# Side-chain replacements in a minibinder against TusB

The target is protein TusB from Pectobacterium carotovorum subsp. carotovorum.

Target sequence: MLHTLSCSPYHADLDTLLRGLDKGDALVLLQDGVIAALAGGNIIHRLLDSAVPLYALRPDVVARGMTEQISNSAVLIGYNEFVQLTVEHPQQLAW

Starting binder: SEERNFALFKSVFLEFLESLGLSEEDQQEVMDYVLALDKKGAIEFMKSKGLPPSDFEIFLKLMVKIAREYQASQ

Folding the sequences together gives this model.
């Protein structure tokens, strides 16, 4: 399953999202969801503890001026890599 | 939900089109072709913009994905 978070993690049901992550899943952070990957934030360690691959859409990170603050454990991806993830995970769940 | 998936892919598509330098008017015109399931019209419109081949390939992949998500949300 490819999970996507496109709103602020402070406005999302993050607990339900994390409980819904299974082995073989991946999480992509998009739009305001990229805030969850801030290295100094309160959320990043919870995402990393889930042990699913974590991605953030680079255009969304750059647009918010956050490139230098994103955790090294989140993989920054472009639009082509995002599309490839949707092929590898035929089912998507937007949070 | 299928509505949330469509909304997501629509927003990603529009962000991509903006990154290519398309005006809001051009973005709306492309989206109109895609939501009408007029893939040929969308392709011909975007060919007129003279995109680099790599950007055109991303456009094609996103367009197909959005059309599928739109149909699933109906």
């Amino acid at each position: 399953m490819l999970h996507t978070l496109s709103c602020s993690p402070y406005h999302a049901d993050l607990d339900t999202l994390l409980r819904g992550l299974d082995k073989g899943d991946a999480l992509v952070l998009l739009q305001d969801g990229v805030i969850a990957a801030l290295a100094g934030g309160n959320i990043i360690h919870r995402l990393l503890d889930s042990a699913v691959p974590l991605y953030a859409l680079r255009p969304d990170v750059v647009a918010r001026g956050m490139t230098e603050q994103i955790s090294n454990s989140a993989v920054l991806i472009g639009y082509n890599e995002f599309v490839q993830l949707t092929v590898e995970h035929p089912q998507q769940l937007a949070w | 939900s299928e509505e949330r998936n469509f909304a997501l892919f629509k927003s990603v598509f529009l962000e991509f089109l903006e990154s290519l330098g398309l005006s809001e008017e051009d973005q709306q015109e492309v989206m109109d072709y895609v939501l009408a399931l007029d893939k040929k019209g969308a392709i011909e419109f975007m060919k007129s913009k003279g995109l680099p081949p790599s950007d055109f390939e991303i456009f094609l992949k996103l367009m197909v994905k959005i059309a599928r998500e739109y149909q699933a949300s109906q």

None of these binders has been made or assayed; all structures and effects on binding are computed predictions.

## Helix 1 of the binder

Trial 1 compares E15G with the starting design, the initial reference, and predicted binding is a tie. Binder E15 lies near the like charge of target D60, whereas glycine only grazes target Y79. Binder S19 and F59 gain packing, but binder N5 loses its hydrogen bonds to the target backbone. These losses may offset any relief from repulsion. The reference is unchanged.

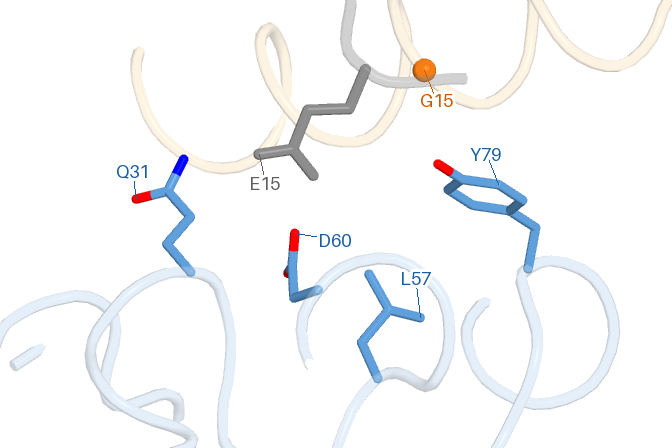
E15G beside target Q31, L57, D60 and Y79, with the old side chain in gray, the new one in orange and target residues in blue. The close-ups each come from a single predicted structure, whose polar contacts are dashed; only those that persist from model to model count as bonds in the text.

With N5F in trial 2, the predicted affinity for TusB falls. Binder N5 hydrogen-bonds to the backbone of target Q92 and A94, which a phenyl ring cannot do. That is a likely cause, although the variant cannot be placed reliably on the target. N5 stays.

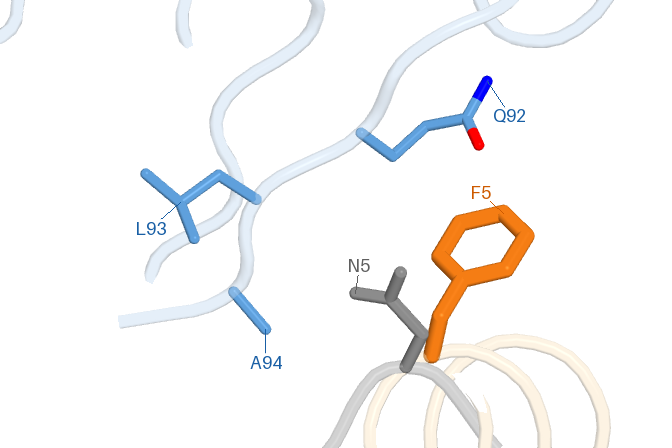
N5F with target Q92, L93 and A94.

After L8V in trial 3, the modelled interface is plausibly more stable. Binder L8 rests against target T4 and L30, while the shorter valine only brushes these residues and target S6 and A94. Binder R4 now packs against target A94, so reduced bulk may let this end of the helix settle more favorably. The variant becomes the reference.

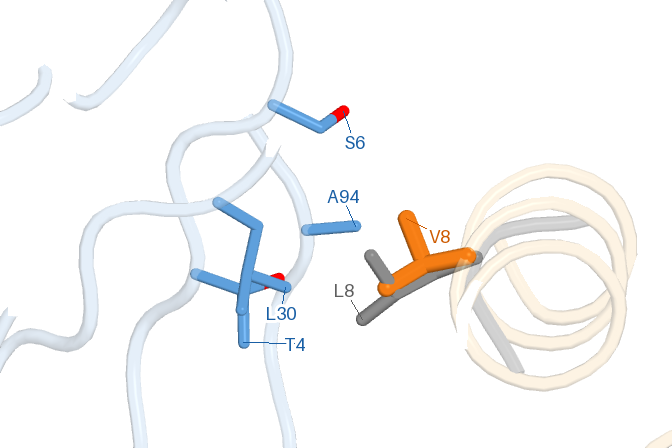
L8V with target T4, S6, L30 and A94.

Trial 4 sets F9N against the reference, and predicted binding favors the reference by a wide margin. The ring of binder F9 lies against target F82, T86 and Q92. With a small polar amide there, the binding arrangement becomes uncertain, perhaps because this design depends on the ring's nonpolar packing. The replacement is dropped.

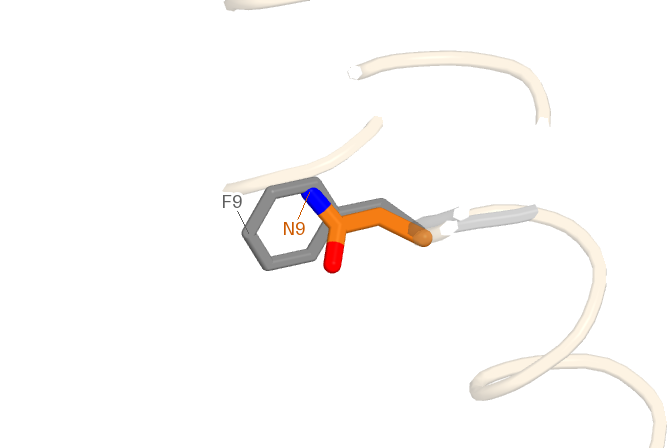
F9N, with the old binder superimposed on the new pose and no target residue near enough to draw.

## Helix 4 and the adjoining face of helix 1

With F9K, L62F and K65H in trial 5, predicted affinity rises. Binder K9 keeps the packing against target T86 and Q92 and adds a hydrogen bond to Q92, but gives up target F82. On helix 4, binder L62 meets only target V83, whereas F62 also reaches Y79 and F82. Binder H65 trades the lysine's hydrogen bond to target Q92 for one to T86, and lies against V83 and T86. The new aromatic ring may stand in for the one removed from position 9, though no replacement is isolated. All three are carried forward.

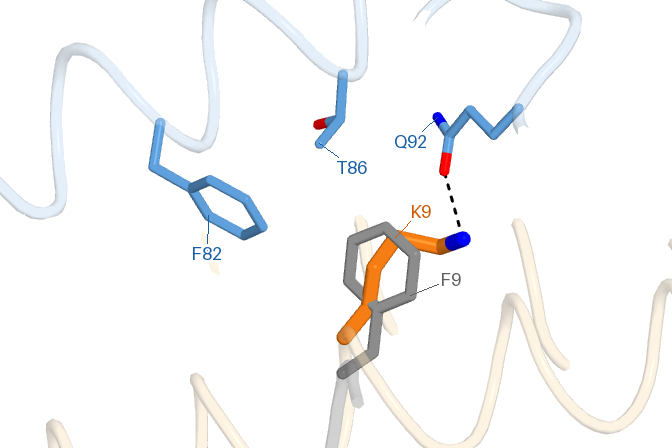
F9K with target F82, T86 and Q92.

After S11Y, K61W and H65E in trial 6, the predicted interface is plausibly less stable. Binder Y11 exchanges the serine's hydrogen bond to target Q31 for packing there and a bond to target D60. Binder W61 covers target V83 and V87, where lysine made only glancing contact with N80 and V83. Binder E65 touches target V87 but loses the histidine's contacts with V83 and T86. The lost hydrogen bonds may outweigh the added aromatic packing, and the reference is retained.

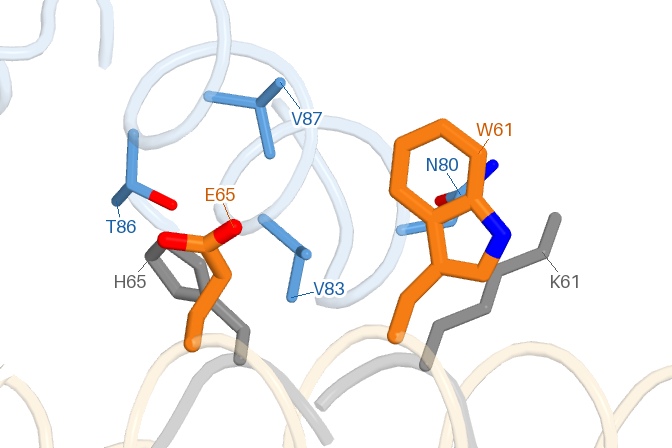
H65E and K61W with target N80, V83, T86 and V87.

Trial 7 compares F59M with the reference, and the predicted advantage lies with the reference. Neither side chain at this helix 4 position contacts TusB consistently, so direct contacts do not explain the result. The effect may be indirect: among other shifts, binder N5 and K9 lose packing against target Q92 and T86, respectively. F59 is kept.

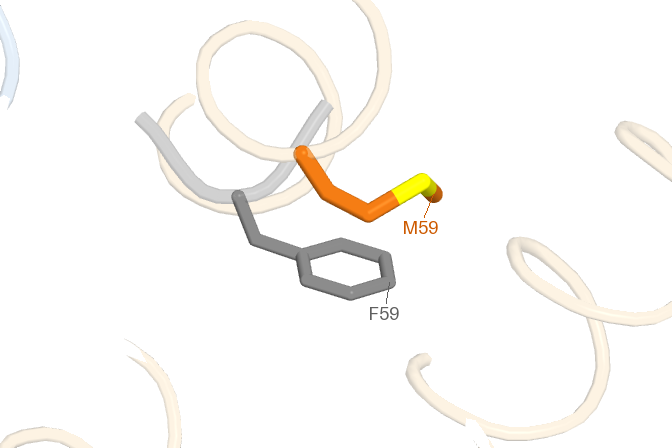
F59M, with no target residue near enough to draw.

With K9N, M63H and H65R in trial 8, computed affinity rises. Binder N9 retains the hydrogen bond to target Q92 without the lysine's packing. Binder R65 bonds to target T86 as histidine did, adds a bond to its backbone, and packs against V87 instead of V83 and T86. Binder position 63, also on helix 4, has no persistent target contact before or after. Meanwhile, binder E15 moves its hydrogen bond from target Y79 to Q31 and lies against Y79.

The three replacements enter the reference together, and their contributions cannot be separated. Asparagine at position 9, very costly in trial 4, may be acceptable now because binder F62 covers target F82.

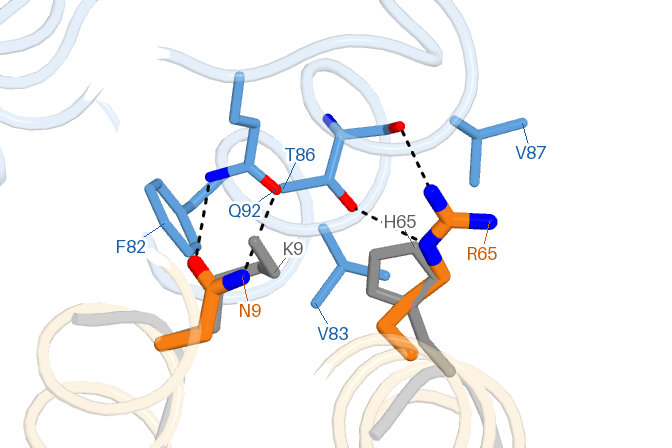
H65R and K9N with target F82, V83, T86, V87 and Q92.

## Contacts around the target's C-terminus and Q31

After R4W, E15K and R65Y in trial 9, the modelled interface is plausibly far less stable. In the reference, binder R4 lies along target A94 and W95 and hydrogen-bonds to the W95 backbone, while binder E15 and R65 bond to target Q31 and T86, respectively. Aromatic rings may be poor substitutes for the reach and hydrogen-bond donors of arginine, but the variant's placement is too uncertain to assign new contacts. It is set aside.

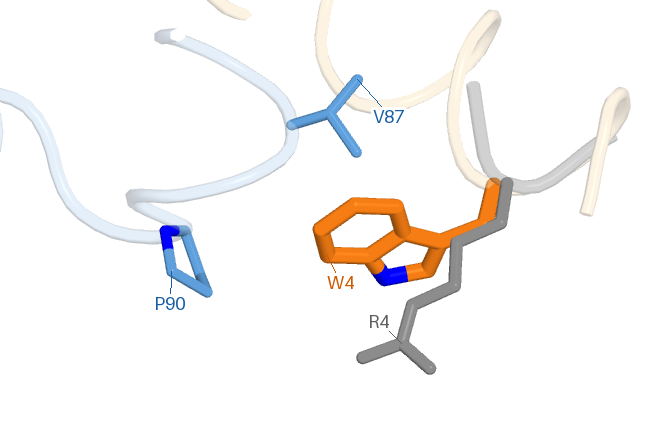
R4W with target V87 and P90, the old binder superimposed on the new pose.

Trial 10 sets R4F, N5M and E69H against the reference, which holds a large advantage in predicted binding and is kept. Binder E69, on helix 4, only skims target Q92, but binder R4 and N5 hydrogen-bond to the backbone of target Q92, A94 and W95. Phenylalanine and methionine side chains cannot donate such bonds, which may be why no dependable binding mode emerges.

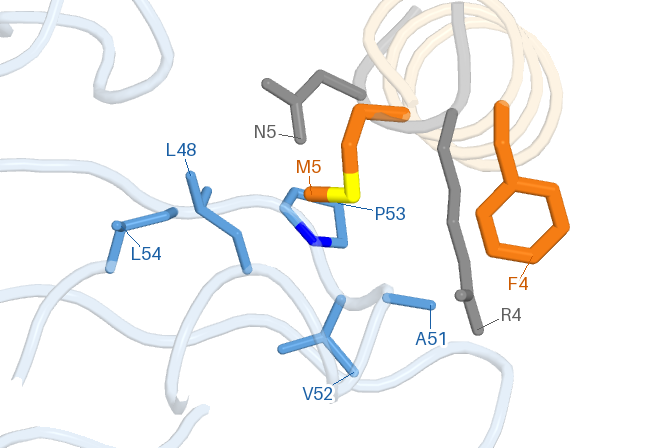
N5M and R4F with target L48, A51, V52, P53 and L54, the old binder superimposed on the new pose.

With E15S, R65K and E69D in trial 11, predicted affinity falls steeply. Binder S15 hydrogen-bonds to target Y79 and avoids the like charge of D60, but loses the bond to Q31. Neither binder K65 nor D69 holds a lasting target contact, so the arginine's interactions with target T86 and V87 disappear. Positive charge alone therefore seems insufficient to keep those contacts, although the cost cannot be assigned to one replacement. None is adopted.

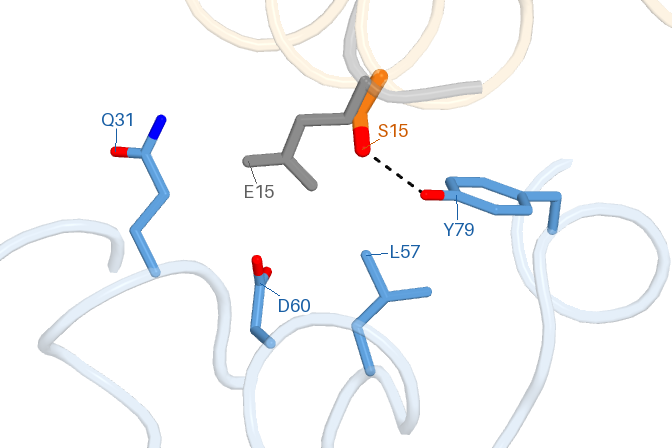
E15S with target Q31, L57, D60 and Y79.

After R4Q, N5I and N9H in trial 12, the computed interface is plausibly much less stable. All three original binder residues hydrogen-bond to the target segment from Q92 to W95. Isoleucine has no polar group, and glutamine and histidine differ in reach and geometry from the residues they replace. Disruption of this network is a reasonable inference, though the variant has no trustworthy pose to confirm it. The reference stands.

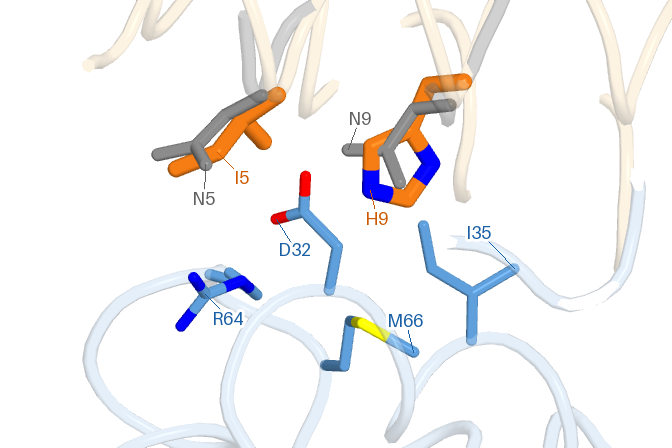
N5I and N9H with target D32, I35, R64 and M66, the old binder superimposed on the new pose.

Trial 13 compares R4Y, E15K and F62W with the reference, and predicted binding strongly favors the reference. The replacements remove the side chains that bond to target W95 and Q31, and enlarge the ring that sits against target F82 and V83. New contacts cannot be assigned with confidence. Lysine at binder position 15 might be expected to complement target D60, but as in trial 9, any such benefit fails to rescue the combination, which is discarded.

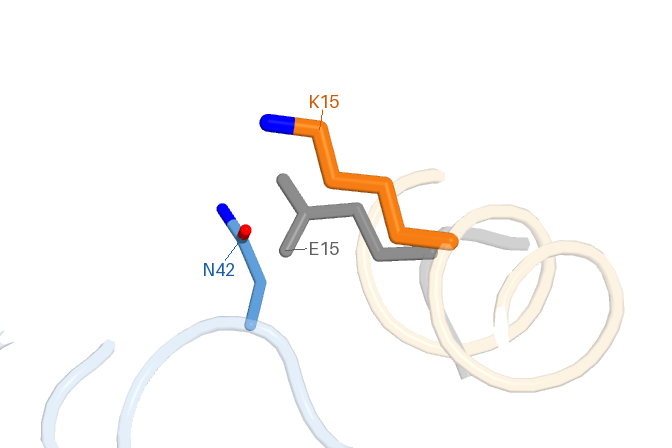
E15K with target N42, the old binder superimposed on the new pose.

With E15G in trial 14, now applied to the current reference, predicted affinity falls sharply. Glycine makes a backbone hydrogen bond to target Y79 but loses the glutamate's packing there and its bond to target Q31. Binder R4 also releases target W95, and binder I58 leaves target N80, while binder F59 and F62 gain packing. The same replacement is neutral in trial 1, where E15 has neither the Q31 bond nor the Y79 packing to lose, which suggests that its value depends on the surrounding design. E15 is retained.

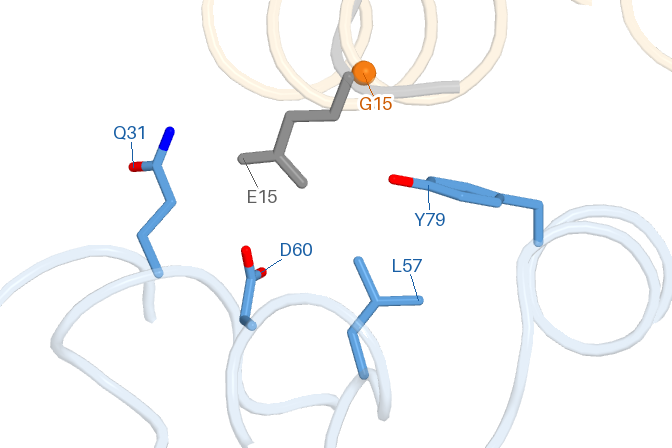
E15G with target Q31, L57, D60 and Y79.

## The interface as a whole

The best design is the variant from trial 8, which carries L8V, F9N, L62F, M63H and K65R relative to the start. It is predicted to bind far better than the starting design, and its interface is modelled with moderate confidence.

Final binder: SEERNFAVNKSVFLEFLESLGLSEEDQQEVMDYVLALDKKGAIEFMKSKGLPPSDFEIFLKFHVRIAREYQASQ

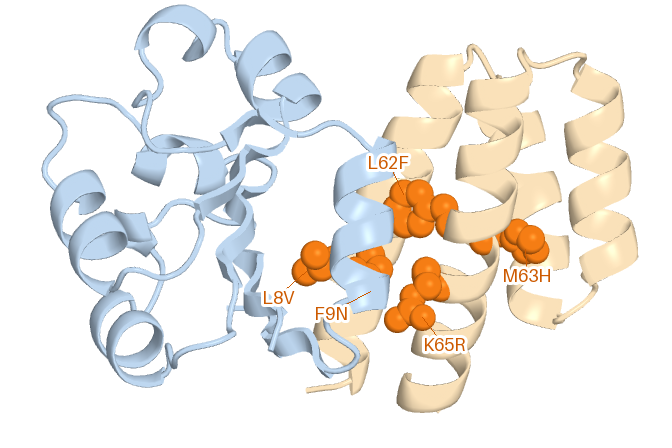
The final complex, with the target in pale blue, the binder in pale orange and side chains that differ from the start as orange spheres.

The predictions favor hydrogen-bonding side chains along the C-terminal segment of TusB: arginine at binder position 4 for the target W95 backbone, asparagine at 5 for the Q92 and A94 backbone, and asparagine at 9 for Q92. Nearby, valine is preferred to leucine at binder position 8. Binder S11 and E15 bond to target Q31, and the glutamate is favored in this setting despite its proximity to target D60.

Nonpolar contact centers on target L30, Y79, F82 and V83, covered by binder V12, F16 and F62, with binder I58 against target N80. At binder position 65, the best combination uses arginine to engage target T86 and V87.

The predictions argue against nonpolar or aromatic replacements at binder positions 4 and 5, although only N5F is tried alone. They also disfavor removing E15 once it engages target Q31, exchanging binder F59 for methionine, and making binder position 9 polar without another aromatic ring against target F82.